Scientist: What is the target, and where does the binder sit?

Colleague: It is a rhodanese-like domain-containing protein from Bacteroidota. The site spans helices and neighbouring loops, with hydrophobic side chains bordered by polar and charged ones. All the structures and binding outcomes here are computed predictions, not measurements.

Scientist: Here is the target sequence: MRNVNQEEWRELIANDSNATIIDVRTPQEWNAGIIEGSILINIQNAAGYINDVKNLNLSNNFYLYCRSGGRSQMGCQILESLGVENTFNLQGGIMMWNGKIVSSSNK

And here is the starting design, a 74-residue minibinder: MEKEKIIKIIDEIVKAFFEFDDKFEDLREEFKKNPGSSYGGELKKILDPFNFVRKIINKIILKLMKLIAKILSQ

Backbone model:
């Protein structure tokens, strides 16, 4: 698991054709906006998180964020325990994000 | 004990920890904004020891989530 700043995070994703982006926040937090291209999986439902991520392509590189980076760090560690080789945690979370924000309902 | 009951209890523990950790992070951010405040020295005395406790709790939470993964695979 790598902690990356938002500039590195954008650069890595732009050069990654096999990127999976996960917003691990709560549904109420998603309603305020998400990073474009995010899959929405609430890690506070631990069983649901584990079930949902097992159904993803675990050979992809995973880019996780939450509000401040704590929840998504745990999410990365769980993905690694399931066999994911490369996980990236957005340092400072969406709270420090200065990039594009989109509506969760516009998918 | 039913598998569903164990999973529910663990889910509640994990949720409670994440909510607590978020509030603690808010407190840490306020300290960064006001390092010279009259309460800043006391806040630092609270925040510094918690970093160690937080690392221990994180390990426990990770083990609990891995236990859920094992139960779900049965």
């Amino acid at each position: 698991m790598r902690n990356v700043n938002q500039e590195e995070w954008r650069e890595l994703i732009a050069n990654d054709s096999n990127a999976t982006i996960i917003d691990v926040r709560t549904p109420q937090e998603w309603n305020a906006g998400i990073i474009e291209g995010s899959i929405l999986i609430n890690i506070q439902n631990a069983a649901g998180y584990i079930n949902d991520v097992k159904n993803l392509n675990l050979s992809n590189n995973f880019y996780l964020y939450c509000r401040s980076g704590g929840r998504s760090q745990m999410g990365c560690q769980i993905l690694e325990s399931l066999g994911v080789e490369n996980t990236f945690n957005l340092q400072g979370g969406i709270m420090m994000w200065n990039g594009k924000i989109v509506s969760s309902s516009n998918k | 004990m039913e598998k569903e009951k164990i999973i529910k209890i663990i889910d509640e523990i994990v949720k409670a920890f994440f909510e607590f950790d978020d509030k603690f992070e808010d407190l840490r951010e306020e300290f960064k904004k006001n390092p010279g405040s009259s309460y800043g020295g006391e806040l630092k005395k609270i925040l510094d020891p918690f970093n160690f406790v937080r690392k221990i709790i994180n390990k426990i939470i990770l083990k609990l989530m891995k236990l859920i993964a094992k139960i779900l695979s049965q």

How do they meet?

Colleague: On the binder's first helix, F18 lies against target I43, Q44, R71 and M74. Binder D11 hydrogen-bonds to the backbone of target A46 and A47, while binder D22 and D26 form salt bridges with target R71 and R67, respectively. On the second helix, binder N58, I61, L62 and M65 gather around target M74, and binder I68, A69 and L72 cover target I50.

Scientist: With that as the running best, what does the first trial, K15R/E19N, do?

Colleague: Predicted binding is essentially unchanged, so neither replacement is kept. Binder R15 retains the lysine's contact with target Q44 and adds a hydrogen bond to its backbone, while binder N19 bonds to Q44 where the glutamate only grazed it. However, binder D11 loses its bond to target A47. Polar bonds near the surface compete with water, which may limit their value.

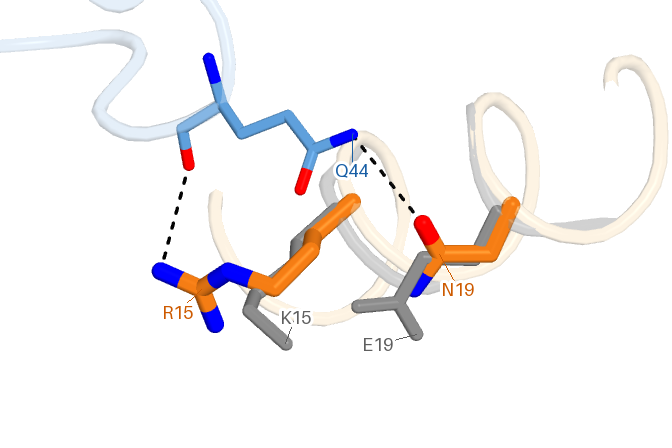
K15R/E19N beside target Q44, with old side chains in gray, new ones in orange and target residues in blue. In every panel, a dashed line is a polar contact in that particular model; the description keeps to bonds found in a majority of the models.

Scientist: What about R54Q/I61F?

Colleague: That brings a large predicted loss. Binder position 54 gives up a faint contact with target G70. The new F61 meets target M74, as the isoleucine did, but binder M65 shifts away from target I43 and M74 toward I50. The bulky ring may disturb its neighbour's fit, though the two replacements cannot be judged separately.

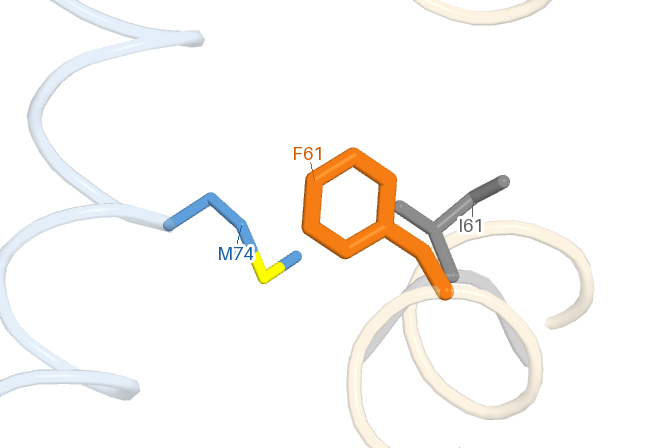
I61F on the binder, with target M74.

Scientist: And L62A alone?

Colleague: The prediction stays level, and the running best stands. Binder L62 touches target M74, Q77 and I78, whereas alanine reaches only M74. The leucine's extra reach apparently adds little, and alanine suits a helix well.

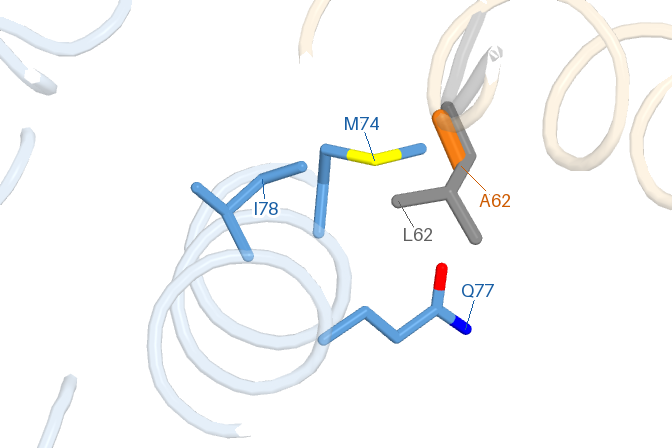
L62A, shown with target M74, Q77 and I78.

Scientist: How does the same replacement fare at another leucine, L72A?

Colleague: Here there is a predicted loss. Binder L72 rests against target A47 and I50, but alanine makes no lasting contact with the target. It is probably too short to shield that hydrophobic patch from water. Leucines on the same helix can thus differ in importance.

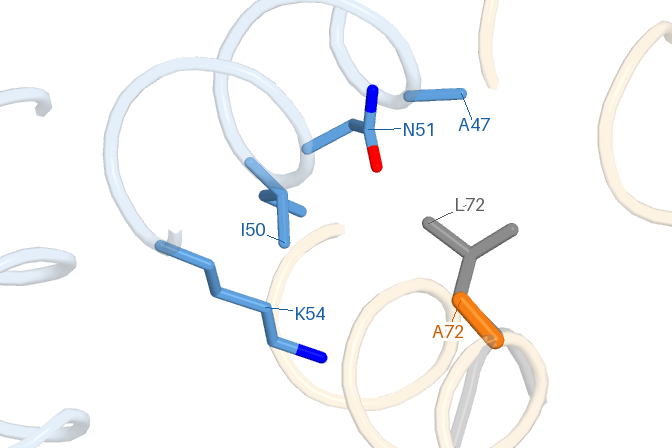
L72A near target A47, I50, N51 and K54.

Scientist: What happens with F18N/D26M?

Colleague: The predicted loss is large. Binder N18 keeps the phenylalanine's contacts with target Q44 and R71 but misses the hydrophobic I43 and M74. Methionine at binder position 26 cannot maintain the salt bridge to target R67, although binder D22 forms one instead. Either replacement could contribute.

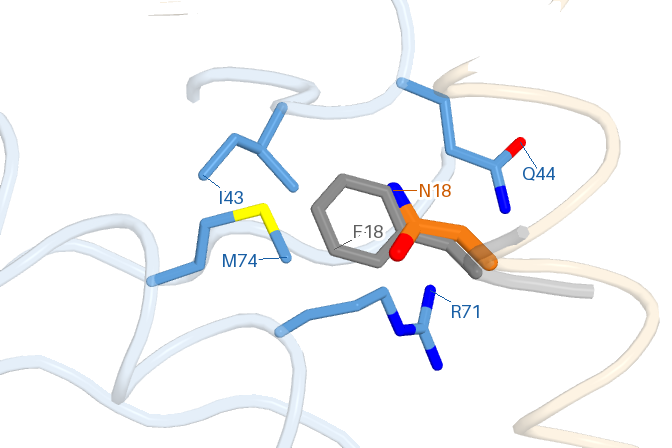
F18N amid target I43, Q44, R71 and M74.

Scientist: And F18V by itself?

Colleague: It also gives a large predicted loss. Valine still touches target Q44 and R71 but falls short of I43 and M74, and binder N58 and L62 lose hold of M74 too. Being hydrophobic is evidently not enough here. The phenyl ring seems to fill the site and support the packing around it.

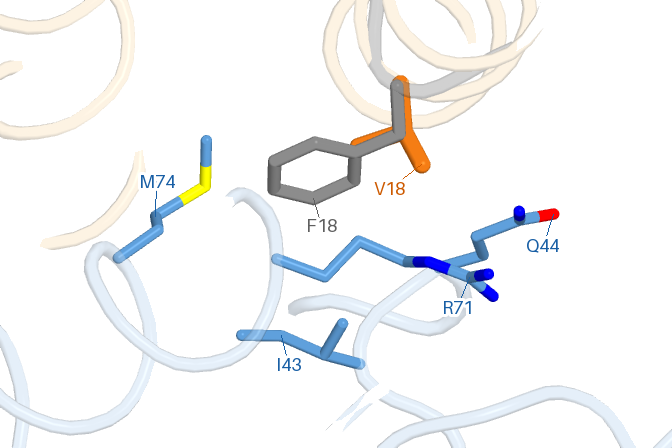
F18V, with target I43, Q44, R71 and M74.

Scientist: What comes of E29F/N58H?

Colleague: Neither gain nor loss is predicted, so the pair is not adopted. Binder F29 contacts target M95, just as the glutamate did. Binder H58 retains the asparagine's contact with target M74, reaches Q73 and hydrogen-bonds to Q77. The contacts don't explain why this broader footprint brings no net benefit.

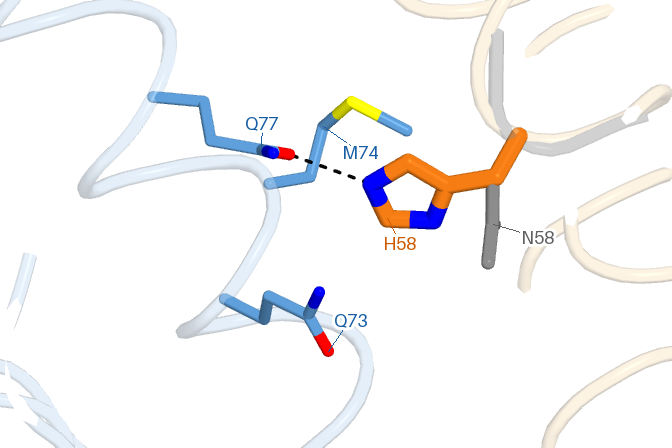
N58H alongside target Q73, M74 and Q77.

Scientist: How about F18L/S73N?

Colleague: That pair produces a predicted loss. Binder L18 touches target Q44 and R71 without reaching I43 or M74, so even leucine does not reproduce the ring's coverage. Binder N73 turns the serine's marginal contact with target K54 into a hydrogen bond, but any benefit is apparently outweighed.

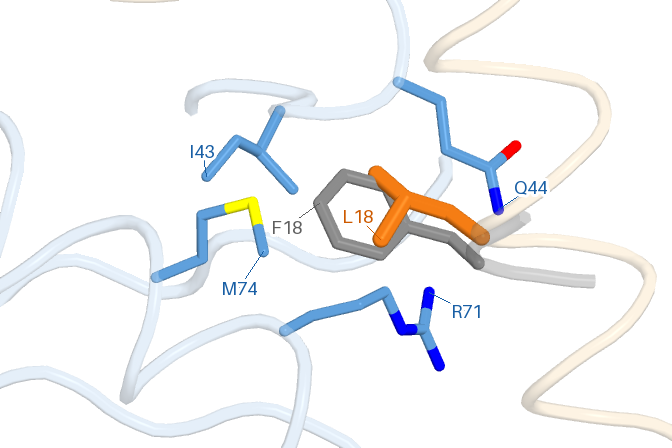
F18L, shown with target I43, Q44, R71 and M74.

Scientist: What does L62N/I68F do?

Colleague: It leads to a large predicted loss. Binder N62 holds on to target M74 but not Q77 or I78, while binder F68 adds target A46 to the isoleucine's A47 and I50. Meanwhile, binder M65 loses target I43 and M74, and binder N58 loses M74. Since alanine is tolerated at 62, shortening alone is an unlikely cause. Asparagine's polarity, its poor helix preference or crowding by the ring could be responsible.

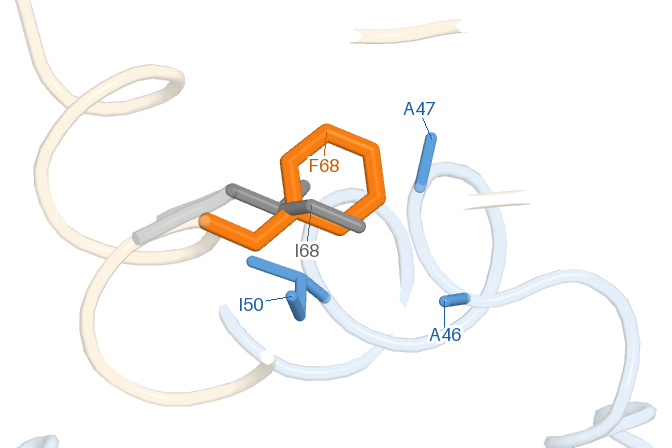
I68F against target A46, A47 and I50.

Scientist: And N58D?

Colleague: Predicted binding hardly moves, and the running best remains. Aspartate is about the size of asparagine and touches target M74 in the same way, while binder E25 settles against target S68. The added negative charge seems to be tolerated without finding a partner.

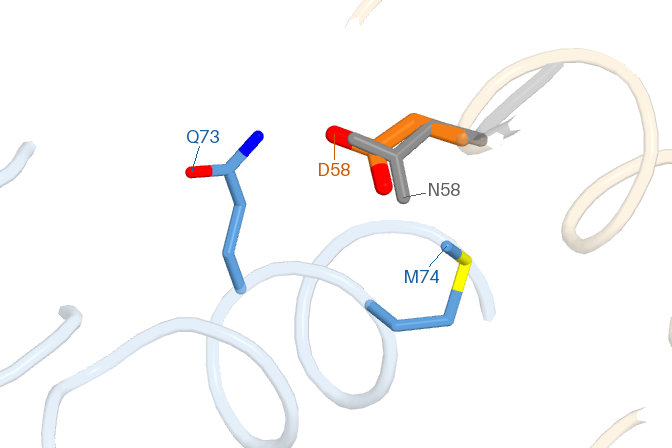
N58D next to target Q73 and M74.

Scientist: What is the outcome of F18T/A69Q?

Colleague: It is a predicted loss. Binder T18 hydrogen-bonds to target Q44 and stays near R71, but relinquishes I43 and M74. Binder Q69 keeps the alanine's contact with target I50, extends to L82 and bonds to S81. Binder F17 moves onto target M74 as binder L62 and M65 come away from it. The new contacts probably cannot repay the disrupted hydrophobic packing.

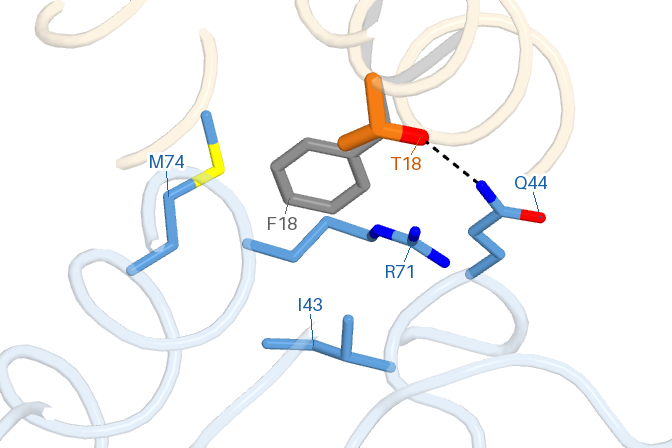
F18T among target I43, Q44, R71 and M74.

Scientist: How does E25A/L62P turn out?

Colleague: The prediction shows a large loss. Binder position 25 only skims the target before and after. Binder P62 still meets target M74 and Q77 but loses I78. Binder M65 also slips off target M74, and binder D11 loses its bond to target A47. Proline lacks the backbone NH that a helix needs, so distortion is a plausible cause, though this pair doesn't isolate it.

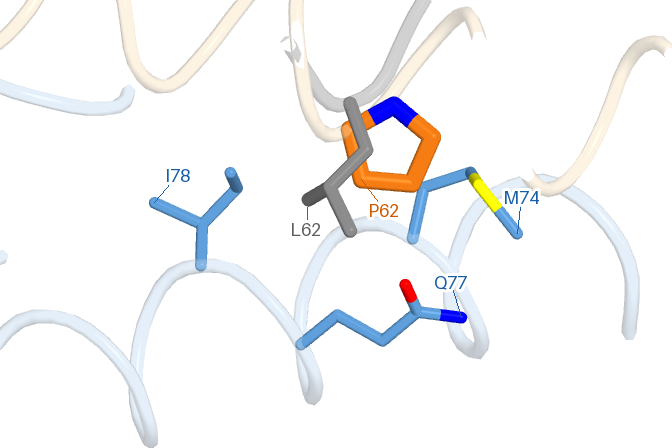
L62P, with target M74, Q77 and I78.

Scientist: What about F18Q alone?

Colleague: A large loss is predicted. Glutamine keeps only target Q44, giving up I43, R71 and M74. Although fairly long, it is flexible and polar, and seems a poor substitute for a broad, nonpolar ring.

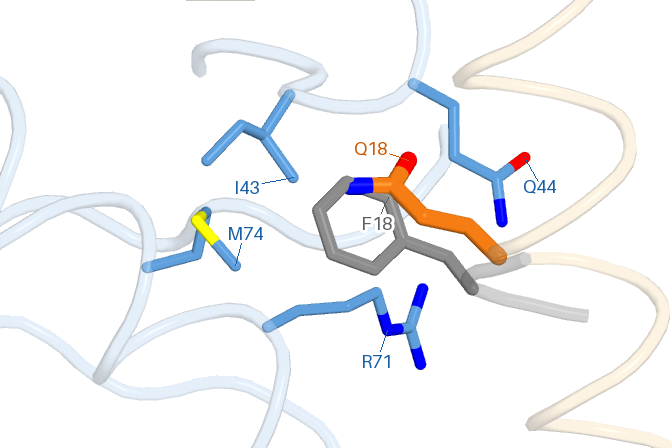
F18Q near target I43, Q44, R71 and M74.

Scientist: And I61L/L72D?

Colleague: Together they give a predicted loss. Binder L61 only brushes target M74, which the isoleucine contacted firmly. Binder D72 trades the leucine's contacts with target A47 and I50 for a hydrogen bond to N51. That fits the L72A result, suggesting this patch needs hydrophobic cover, but the replacement at 61 may share the cost.

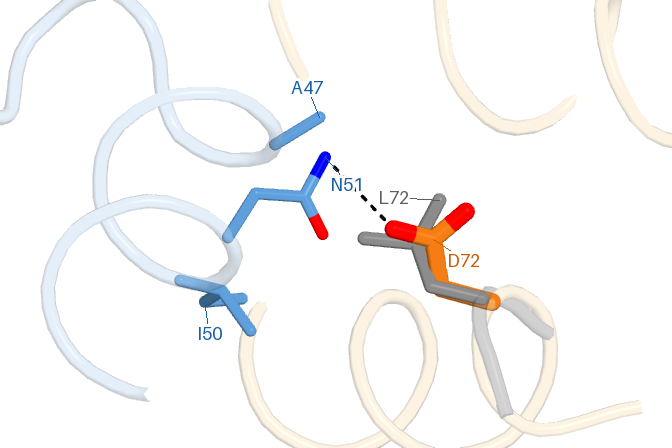
L72D beside target A47, I50 and N51.

Scientist: What follows from F18D/L72N?

Colleague: The result is a large predicted loss. Binder D18 touches target Q44 and R71 but leaves I43 and M74, and forms no salt bridge despite the nearby arginine. Binder N72 loses target I50 and only grazes A47 and N51. Both hydrophobic patches lose cover, so both replacements probably hurt.

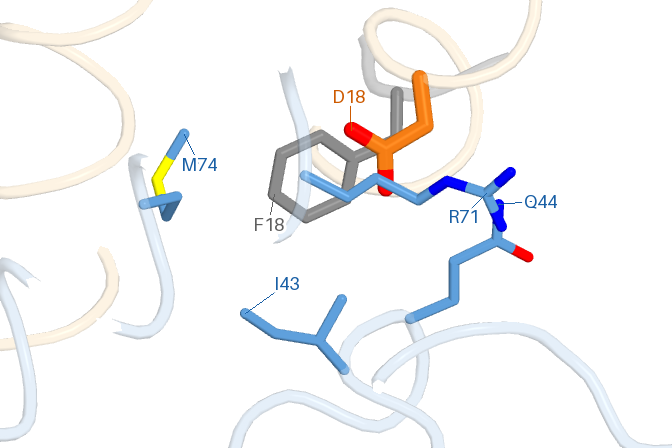
F18D, shown with target I43, Q44, R71 and M74.

Scientist: How does F50L/N58Y fare?

Colleague: It yields a predicted gain and becomes the running best, with both replacements carried forward. Binder position 50 has no persistent target contact before or after. Where binder N58 touched only target M74, tyrosine lies along Q73, M74 and Q77, hydrogen-bonding to Q77 and to the backbone of M74. Its larger ring and hydroxyl may fit better than histidine did, but an indirect contribution from F50L cannot be excluded.

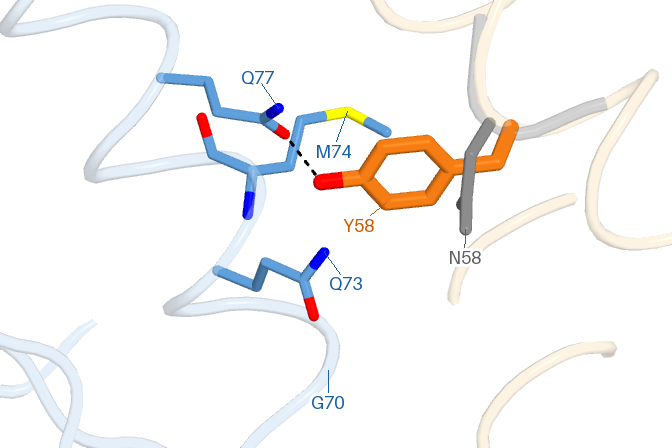
N58Y with target G70, Q73, M74 and Q77.

Scientist: On that new background, what does F17I/F18E do?

Colleague: It incurs a large predicted loss. Binder position 17 loses its slight touch on target M74. Binder E18 hydrogen-bonds to target Q44 and contacts R71, but abandons I43 and M74. Binder Y58 also shifts toward target G70, losing Q73 and its hydrogen bonds. This suggests that packing on the first helix helps position the second.

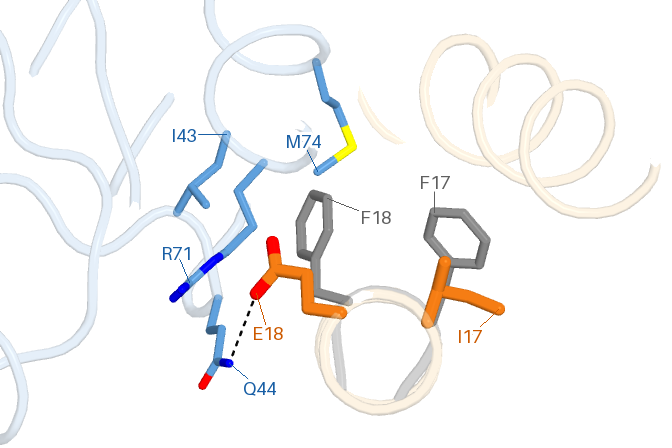
F17I/F18E near target I43, Q44, R71 and M74.

Scientist: And E25Y?

Colleague: That is a predicted gain, and it joins the running best. Binder E25 hardly reached target S68, whereas tyrosine rests against both S68 and M95, plausibly burying more surface at the interface's edge. Binder D22 also moves against target R67, giving up its salt bridge with R71 but escaping the like charge of target E29. Although this is a single replacement, the benefit could come from the ring's contacts or from that rearrangement.

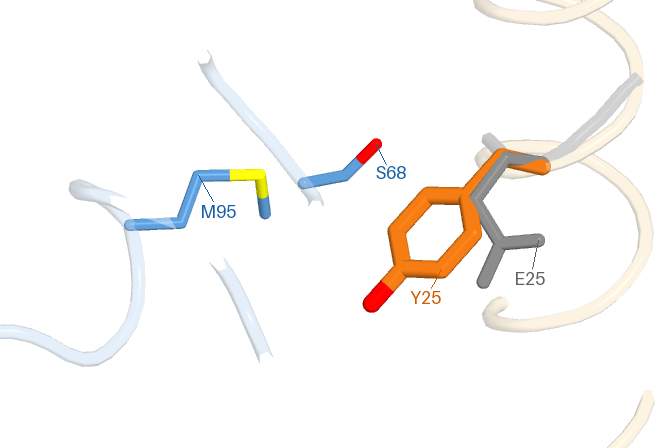
E25Y alongside target S68 and M95.

Scientist: What about L62Y/A69S?

Colleague: There is no appreciable predicted change, so neither is kept. Binder Y62 meets target M74, Q77 and I78, just as leucine did, and binder S69 preserves the alanine's contact with target I50. Binder K66 reaches target S81, while binder D22 returns toward target R71 and E29. A larger ring seems to offer little when it covers the same residues.

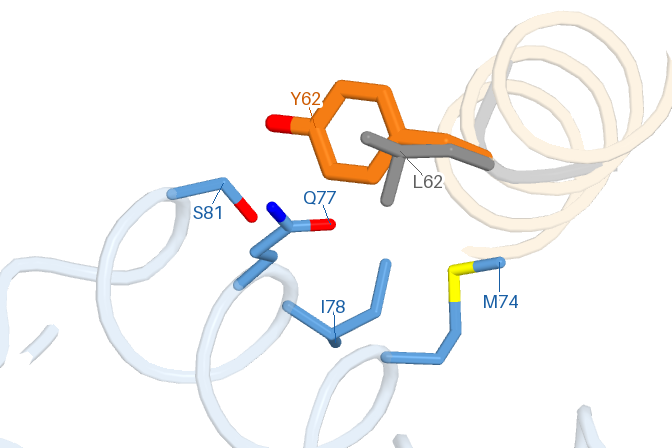
L62Y with target M74, Q77, I78 and S81.

Scientist: Which design is best overall?

Colleague: The one carrying E25Y/F50L/N58Y, which shows a predicted gain over the start and has a confidently modelled interface. Its sequence is: MEKEKIIKIIDEIVKAFFEFDDKFYDLREEFKKNPGSSYGGELKKILDPLNFVRKIIYKIILKLMKLIAKILSQ

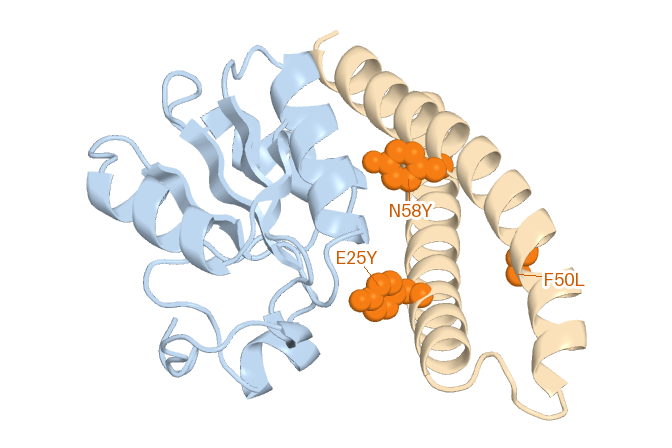
The whole final complex, with the target in pale blue, the binder in pale orange and side chains that differ from the start as orange spheres.

Scientist: So what does this target want from a binder?

Colleague: The predictions favor phenylalanine at binder position 18, reaching target I43 and M74, and a hydrophobic side chain as long as leucine at 72, covering target A47 and I50. They favor tyrosine at binder 25, against target S68 and M95, and probably at 58, along target Q73, M74 and Q77. Binder I61, M65 and I68 complete the hydrophobic face, while D11 bonds to the target backbone and D22 and D26 pair with target R67, though none is tested alone.

Binder position 62 is more forgiving, accepting alanine or, alongside A69S, tyrosine. The predictions argue against smaller or polar residues at binder 18 and 72, and against trading hydrophobic cover for hydrogen bonds. Less certainly, because the evidence comes from paired replacements, they discourage phenylalanine at binder 61 or 68 and asparagine or proline at 62.